The target is a helix-turn-helix protein from Paenibacillus, and its site poses a problem of mixed chemistry. Aspartates lie close to arginine and lysine, among leucines, valines and aromatic rings. A side chain that complements one charge risks repelling its neighbour, and covering the nonpolar surface can strip polar groups of water.

Target sequence: MSNKSNEKITTIGLDIRESRLKLKYSQAQLALKLDVDKTTISAWERDIRFPNEDYLLRLSTVLGLSLRHLLMVSKNKKMAGLTT

Starting antibody Fv: VH: QVQLQESGPGLVKPSQTLSLTCSFSGFSLTDDYARIGWIRQPSGKGLEWLAYINYRGSPIYNPSLKSRLTISKDTSKNQVSLKITSVTAADTAVYFCARSKLRIPRYWGQGTLVTVSS VL: DIQMTQSTSSLSASVGDRVTITCRASQRIKNLVAWYQQKPGKAVKLLIYYASNLHSGVPSRFSGSGSGTDYTLTISSLQQEDFATYFCQQHEDPLLTFGQGTKLEIK

Modelled complex:
Amino acid sequence: MSNKSNEKITTIGLDIRESRLKLKYSQAQLALKLDVDKTTISAWERDIRFPNEDYLLRLSTVLGLSLRHLLMVSKNKKMAGLTT
Amino acid sequence: QVQLQESGPGLVKPSQTLSLTCSFSGFSLTDDYARIGWIRQPSGKGLEWLAYINYRGSPIYNPSLKSRLTISKDTSKNQVSLKITSVTAADTAVYFCARSKLRIPRYWGQGTLVTVSS
Amino acid sequence: DIQMTQSTSSLSASVGDRVTITCRASQRIKNLVAWYQQKPGKAVKLLIYYASNLHSGVPSRFSGSGSGTDYTLTISSLQQEDFATYFCQQHEDPLLTFGQGTKLEIK
């Protein structure tokens, strides 16, 4: 019996990974564009850590993702603590 | 409110080491995303980025100057320091420190003039 | 390296004028351009980032636009306090690079 819960579960990590691969960026290359460590990209893509609002804006710009979409996907997480 | 203030020697002789200090307030260098760095401007010329340091003390240097630069922090004093070795007249400039996020220097000091002259 | 070029070193204008300052990147960039205002002896002020996002506290008469290699800063109605030098900066590449500046002078 095929799994009817086969619907794609969209997370920030999945959006980042899919968009990065579509643009043919390595995690290290994306890390440079975001001014973070490669391990931060890995943690974001695995949904272990979550980008704050400043980084969501930069991800939207670099990856061509909708900022509105990214904010909607993250709505169960506080977009916390941006110190700018 | 975020404030940064540069201090430096004013005058340095050629071949010596230029030492600069950035004192800051209104934030802590423990923010994962913040960096403090140095940008300089020779008289009548454009701005040149020199170095940044993050909360872990990890430096990033302009590759063209890397062999002459050392950036460091003193978290207990809220200070970031830059040393430039073997200075020449080409190092005469106004030196700014700045708090940066995402490679955007968002808050700058007023700058300090350093003249390299015999 | 991404070089930023401001081909105009100075402009003369009057209060009330609409002023446009141009910056060109040496290669296409993803709108990761910032604009700064510099006055002698004063801290440099961030105006615009991501080509068009207005920094907090910056008057709405300042705006930014552009894409690819060509970026502009516009002041829609010049005020006395806007006479200053303006720099662009790319924030895409780890090696931060700035335009040479455009000095805006009172006519």

All structures and binding outcomes here are computed predictions, not measurements. H: and L: mark the binder's heavy and light chains, each numbered sequentially; unprefixed residues belong to the target. Each trial modifies the template, the best design so far.

## Trial 1

The changes are H:D31Y + H:K101H + L:K30M. H:Asp31 (CDR-H1) has no steady contact, H:Lys101 (CDR-H3) forms a salt bridge with Asp54, and L:Lys30 (CDR-L1) rests against Val62. Assuming the binder acquires all three, the predicted complex is about as stable as before, so the template stays. H:His101 touches Asp54 without the bridge, L:Met30 only grazes the target, and H:Tyr31 stays unengaged. The bridge may be dispensable.

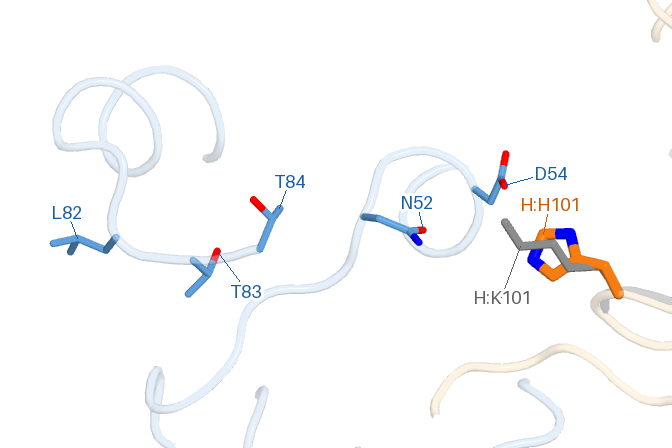
H:K101H, with the old side chain gray, the new one orange, and target residues including Asn52 and Asp54 blue. Only one of the repeated predictions is pictured each time, with dashes for its possible hydrogen bonds; only those that persist from model to model count as bonds in the text.

## Trial 2

L:E92L + L:P94A alters CDR-L3, where L:Glu92 pairs with Lys33 and L:Pro94 lies against Leu32. All told, this variant is predicted to bind more weakly and is dropped. Its placement is uncertain, so lost charge pairing and a looser loop are only possible explanations.

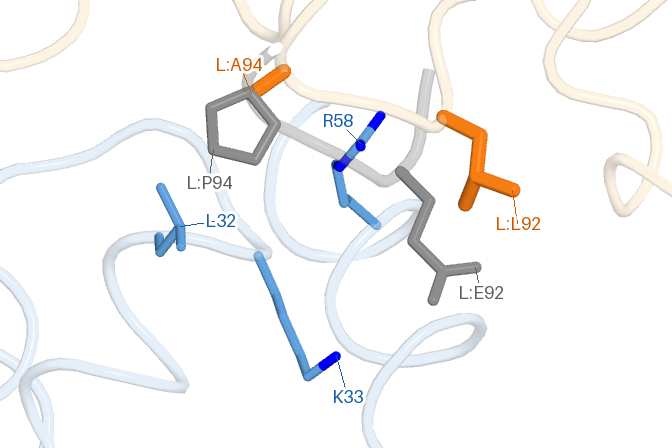
L:E92L + L:P94A near Leu32, Lys33 and Arg58.

## Trial 3

H:L102R + H:Y107H alters CDR-H3. H:Leu102 nestles against Asp54, Tyr55 and Arg58, while H:Tyr107 has no lasting contact. Here is the computed call: binding is down, and the template stays. No reliable bound arrangement emerges, though an arginine beside Arg58 could be repelled.

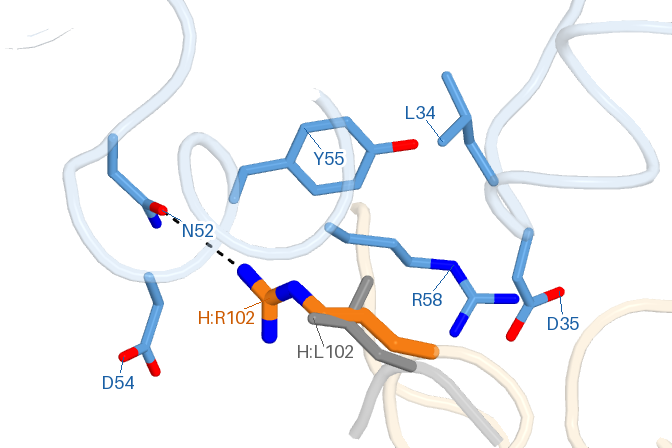
H:L102R near Asp54, Tyr55 and Arg58.

## Trial 4

H:R103Y replaces a CDR-H3 arginine that bridges to Asp35, hydrogen-bonds to the Leu32 backbone and lies close to Arg58. Were the binder to take this on, the expected result would be a large improvement in binding, and the variant becomes the template.

H:Tyr103 keeps the backbone bond and lies against Leu32 and Asp35. Its salt bridge is gone, as is the one between L:Glu92 and Lys33. Relief of repulsion from Arg58, together with the ring's fit, probably outweighs those losses.

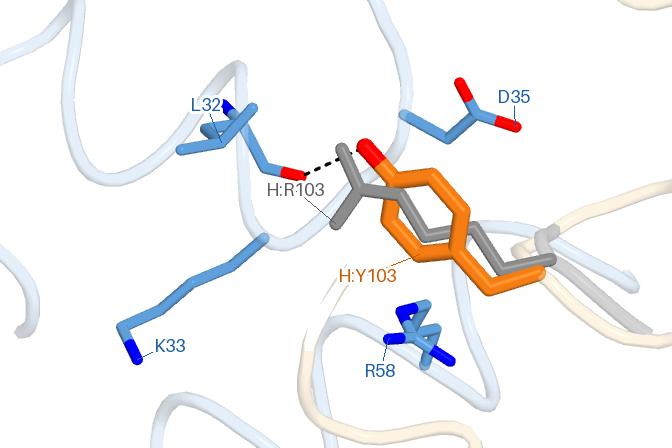
H:R103Y near Leu32, Asp35 and Arg58.

## Trial 5

The changes are L:L32T + L:Y50E + L:H91W. L:Leu32 (CDR-L1) touches Thr61, L:Tyr50 (CDR-L2) covers Leu57, Arg58 and Thr61, and L:His91 (CDR-L3) hydrogen-bonds to Arg58. Predicted affinity, with the template as reference, decreases sharply, and the set is dropped. L:Glu50 gains a bridge to Arg58, but L:Trp91 loses the hydrogen bonds and L:Thr32 makes little contact. The new charge pair apparently cannot repay those costs.

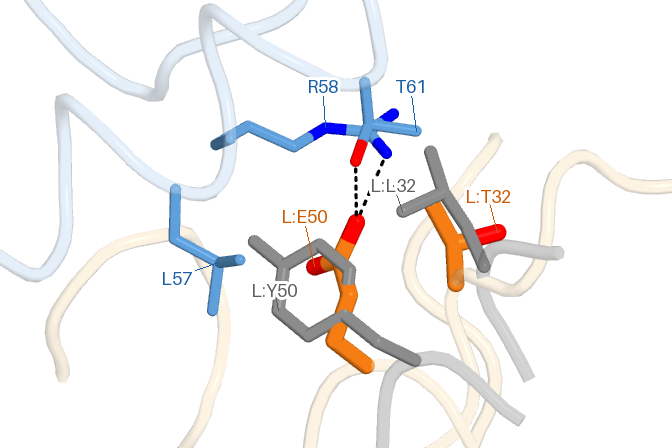
L:Y50E + L:L32T near Leu57, Arg58 and Thr61.

## Trial 6

L:L32F enlarges the leucine that touches Thr61. The model says this leaves the interface about as strong, so the template stays. The ring reaches Arg58 too, and H:Tyr33 engages Trp44, but H:Leu102 loses its backbone bond to Arg58. Gains and losses may cancel.

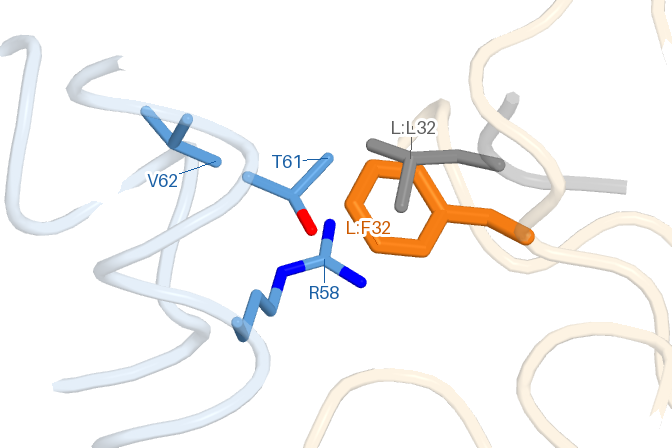
L:L32F near Arg58, Thr61 and Val62.

## Trial 7

L:K30E reverses the charge of a lysine that now hydrogen-bonds to the Val62 backbone. With this change, the modelled complex is less stable, and the lysine stays. L:Glu30 only brushes Thr61, although H:Arg106 gains a bridge to Asp54. A likely cost is that glutamate cannot donate a hydrogen bond to a backbone carbonyl.

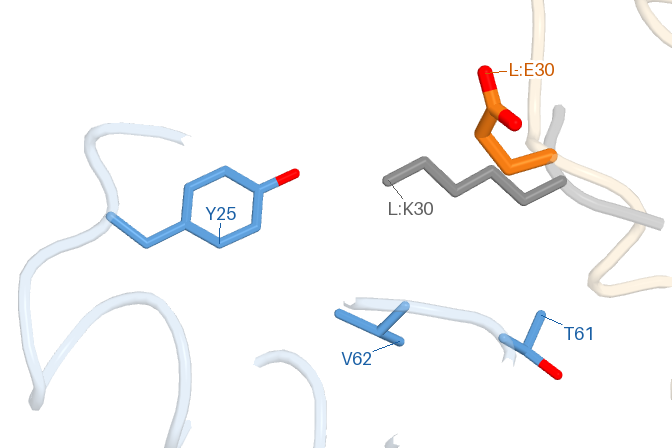
L:K30E near Tyr25, Thr61 and Val62.

## Trial 8

H:L102W + H:Y103N replaces the leucine against Asp54, Tyr55 and Arg58 and the tyrosine against Leu32 and Asp35. All told, the variant is predicted to bind far more weakly and is discarded. It cannot be placed reliably; crowding by tryptophan and loss of the tyrosine ring are both plausible causes.

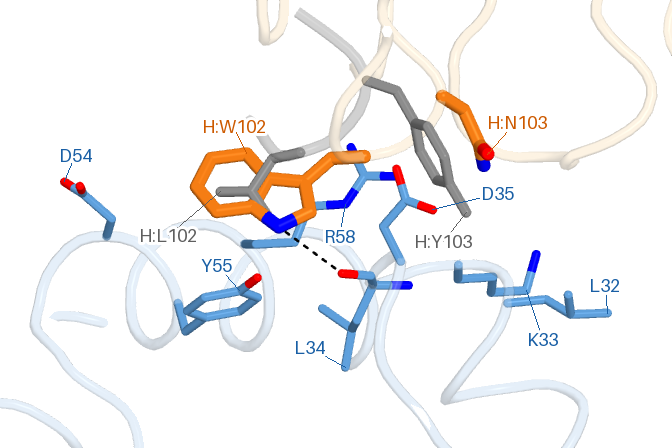
H:L102W + H:Y103N near Leu32, Asp35, Tyr55 and Arg58.

## Trial 9

H:P59A + L:L32F changes a CDR-H2 proline with no steady contact and the leucine on Thr61. The computed call: binding is up, and both changes enter the template.

L:Phe32 spans Arg58, Thr61 and Val62, and H:Asp32 gains contacts with Val36 and Asp37. Since L:L32F alone is neutral, H:P59A seems to matter, at least in this pairing. The alanine does not engage the target, so its effect is presumably indirect.

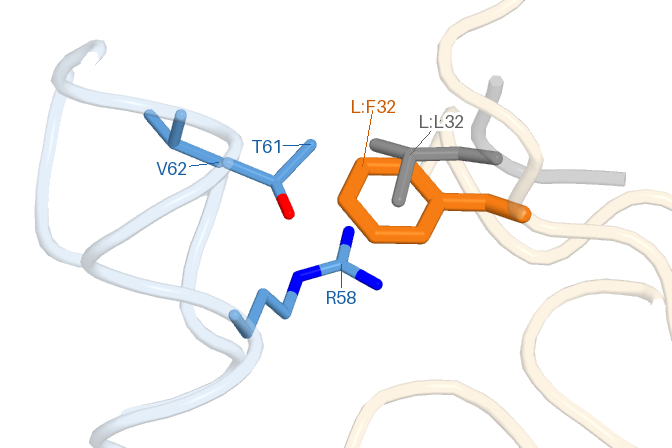
L:L32F beside Arg58, Thr61 and Val62.

## Trial 10

The changes are H:D32E + H:K101S + L:K30Q. H:Asp32 (CDR-H1) bonds to Thr40 and the Asp37 backbone, close to that residue's negative charge. H:Lys101 bridges to Asp54, and L:Lys30 touches Thr61. Were the binder to adopt these, predicted binding would improve, so all three carry forward.

H:Glu32 keeps the Thr40 bond, leaves Asp37 and pairs with Arg49. L:Gln30 bonds to the Thr61 backbone, H:Ser101 makes only faint contact, and H:Tyr55 engages Asp37. Trading repulsion for attraction plausibly helps, but no change is isolated.

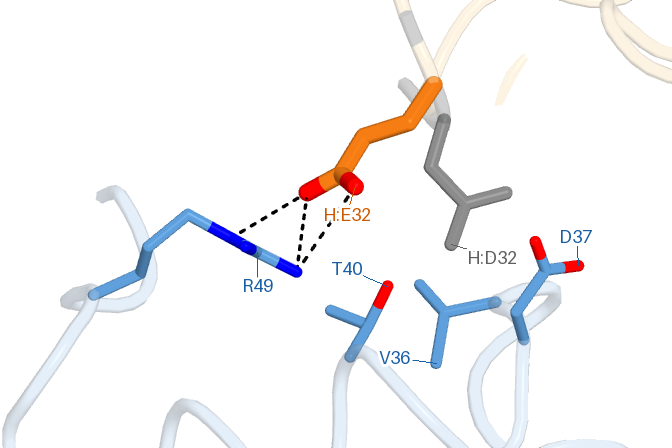
H:D32E near Val36, Asp37, Thr40 and Arg49.

## Trial 11

The changes are H:Y55H + H:R56T + H:Y103K. In CDR-H2, H:Tyr55 hydrogen-bonds to Asp37 and H:Arg56 bridges to it; H:Tyr103 holds Leu32 and Asp35. Computed affinity falls steeply relative to the template, which stays. H:Lys103 preserves the tyrosine's contacts, but H:His55 and H:Thr56 scarcely reach Asp37. Releasing that aspartate probably contributes.

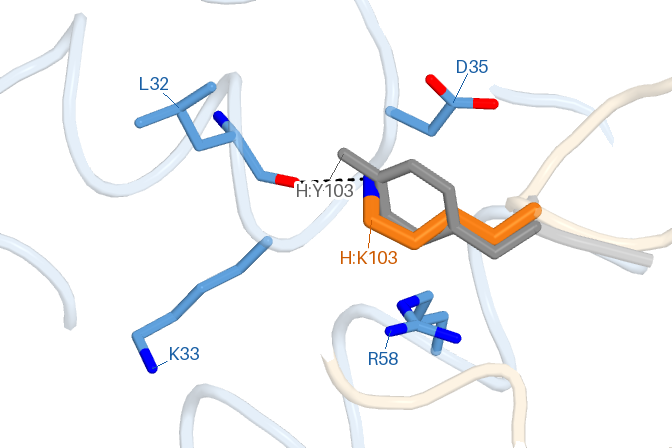
H:Y103K near Leu32, Asp35 and Arg58.

## Trial 12

H:Y55H + H:R56Y + H:Y103K replaces the same partners of Asp37, Leu32 and Asp35, now with tyrosine at H:56. The model says this greatly weakens the interface, and the set is dropped. H:Tyr56 leans on Asp37 but cannot pair with its charge, and H:Lys103 sits near Arg58, possibly restoring the earlier repulsion.

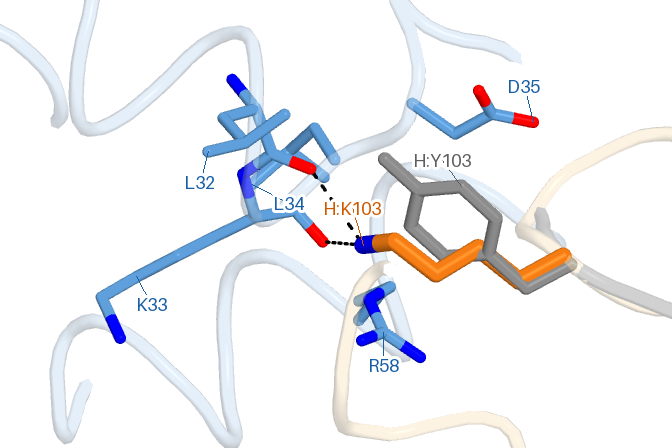
H:Y103K near Leu32, Leu34, Asp35 and Arg58.

## Trial 13

H:R35W + L:E92W replaces the CDR-H1 arginine bridging to Asp35 and a glutamate whose backbone bonds to Arg58. Assuming both changes, the predicted complex is far less stable, so neither is kept. H:Trp35 still hydrogen-bonds to Asp35, and L:Trp92 adds contact with Thr61 and Val62. The Asp35 salt bridge disappears, however, as does that between H:Arg106 and Asp54. Added surface seems a poor substitute for these pairs.

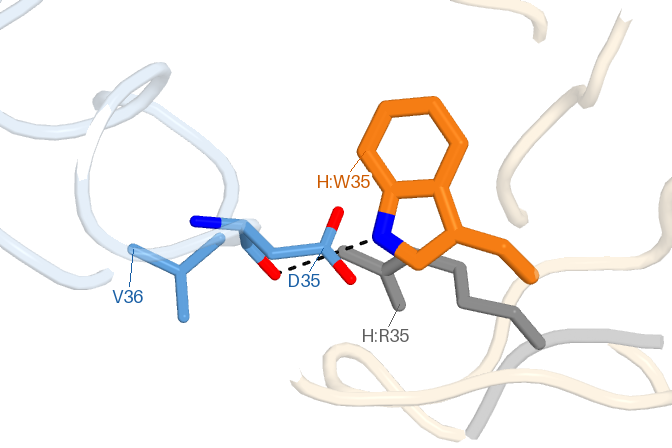
H:R35W near Asp35 and Val36.

## Trial 14

H:Y103G removes the side chain that bonds to the Leu32 backbone and rests on Asp35. All told, the variant is expected to bind much more weakly, and tyrosine stays. No dependable placement results. Glycine probably both empties the contact and makes the loop more flexible.

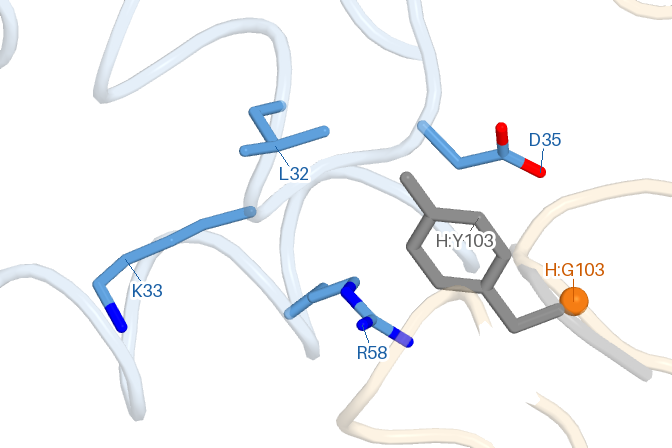
H:Y103G near Leu32, Lys33, Asp35 and Arg58.

## Trial 15

The changes are H:L102I + L:H91Y + L:E92F. H:Leu102 fits among Leu34, Asp54, Tyr55 and Arg58, with a backbone bond to Asp35; both light-chain residues bond to Arg58. The predicted call: binding is far down, and the template stays. H:Ile102 retains only Asp54 and Tyr55. The light-chain backbone bonds to Arg58 survive, but the histidine's side-chain bond is lost. Altered branching and that missing bond may both matter.

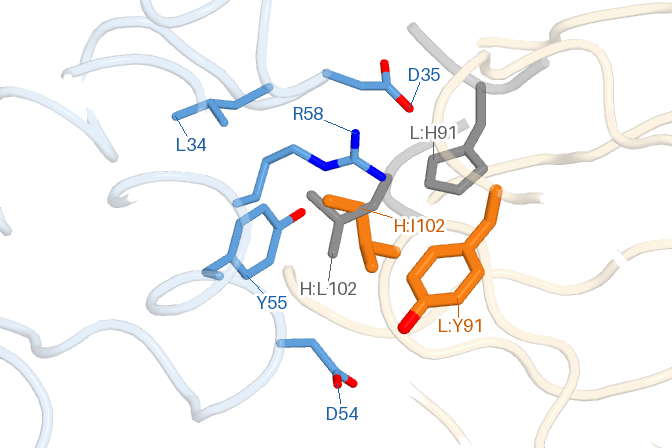
H:L102I + L:H91Y near Leu34, Asp54, Tyr55 and Arg58.

## Trial 16

L:Q30G + L:E92M replaces the glutamine holding Thr61 and the glutamate whose backbone holds Arg58. Were the binder to take these on, the modelled result would be a large loss of binding, so both are dropped. L:Met92 keeps the backbone bond, but L:Gly30 disengages and L:Tyr50 loses its bond to Thr61. A looser hold on Thr61 is a likely factor.

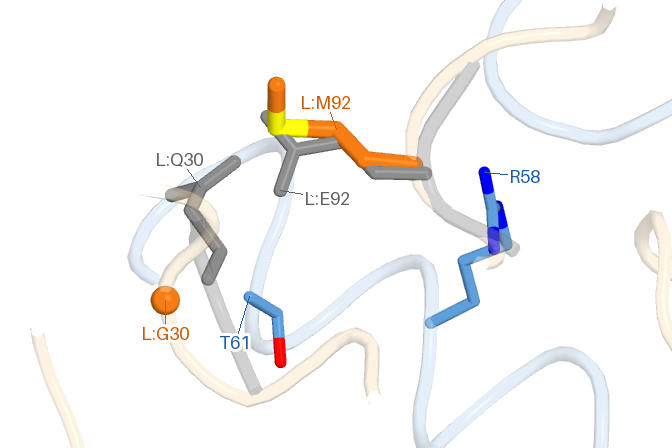
L:E92M + L:Q30G near Arg58 and Thr61.

## Trial 17

H:Y55E + H:Y103F + L:H91Y changes side chains that hydrogen-bond to Asp37, the Leu32 backbone and Arg58, respectively. Predicted affinity decreases greatly against the template, and the set is discarded. Those side-chain bonds vanish, and the binder shifts, with H:Glu55 pairing with Arg49. H:Phe103 still touches Asp35 but lacks the hydroxyl for Leu32. The shift makes the loss hard to apportion.

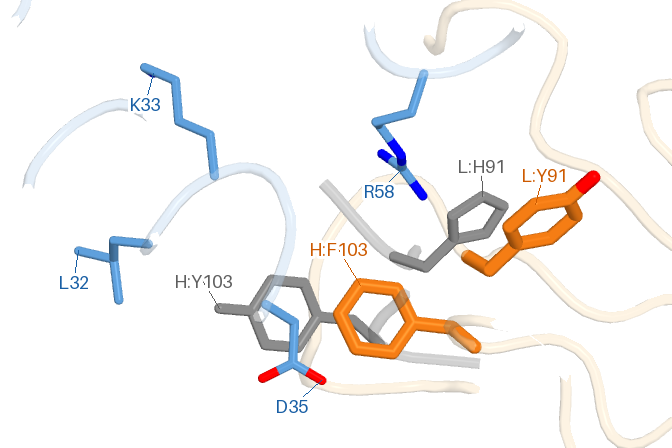
H:Y103F + L:H91Y near Leu32, Asp35 and Arg58.

## The resulting design

The best design comes from trial 10 and carries H:D32E + H:P59A + H:K101S + H:R103Y + L:K30Q + L:L32F. Its interface is confidently modelled, and its predicted binding is far better than the start's.

Final sequence: VH: QVQLQESGPGLVKPSQTLSLTCSFSGFSLTDEYARIGWIRQPSGKGLEWLAYINYRGSAIYNPSLKSRLTISKDTSKNQVSLKITSVTAADTAVYFCARSSLYIPRYWGQGTLVTVSS VL: DIQMTQSTSSLSASVGDRVTITCRASQRIQNFVAWYQQKPGKAVKLLIYYASNLHSGVPSRFSGSGSGTDYTLTISSLQQEDFATYFCQQHEDPLLTFGQGTKLEIK

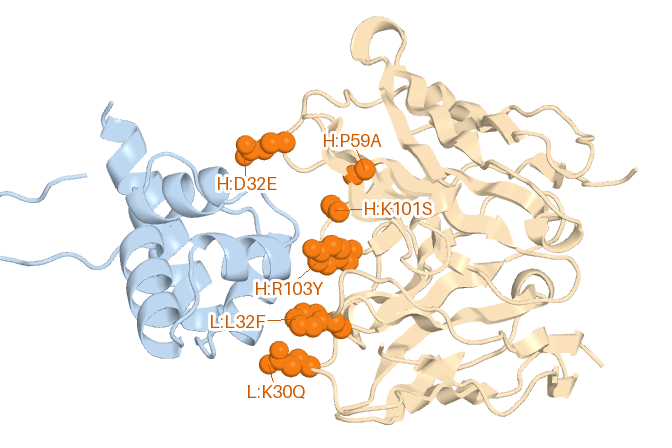
The final complex, with the target pale blue, the binder pale orange, and side chains that differ from the start as orange spheres.

## What this target wants

The predictions most clearly favor tyrosine at H:103, a neutral ring whose hydroxyl can reach the Leu32 backbone. Other preferences rest mainly on combined changes. Around Asp35 and Asp37, they favor arginines at H:35 and H:56 with tyrosine at H:55, while glutamate at H:32 reaches Arg49. Along the helix from Asp54 to Val62, they favor leucine at H:102, aromatic rings at L:32 and L:50, histidine at L:91 and a hydrogen-bond donor such as glutamine at L:30.

They disfavor positive charge beside Arg58, glutamate at L:30, glycine in place of contacting side chains, and extra bulk that costs a salt bridge or hydrogen bond.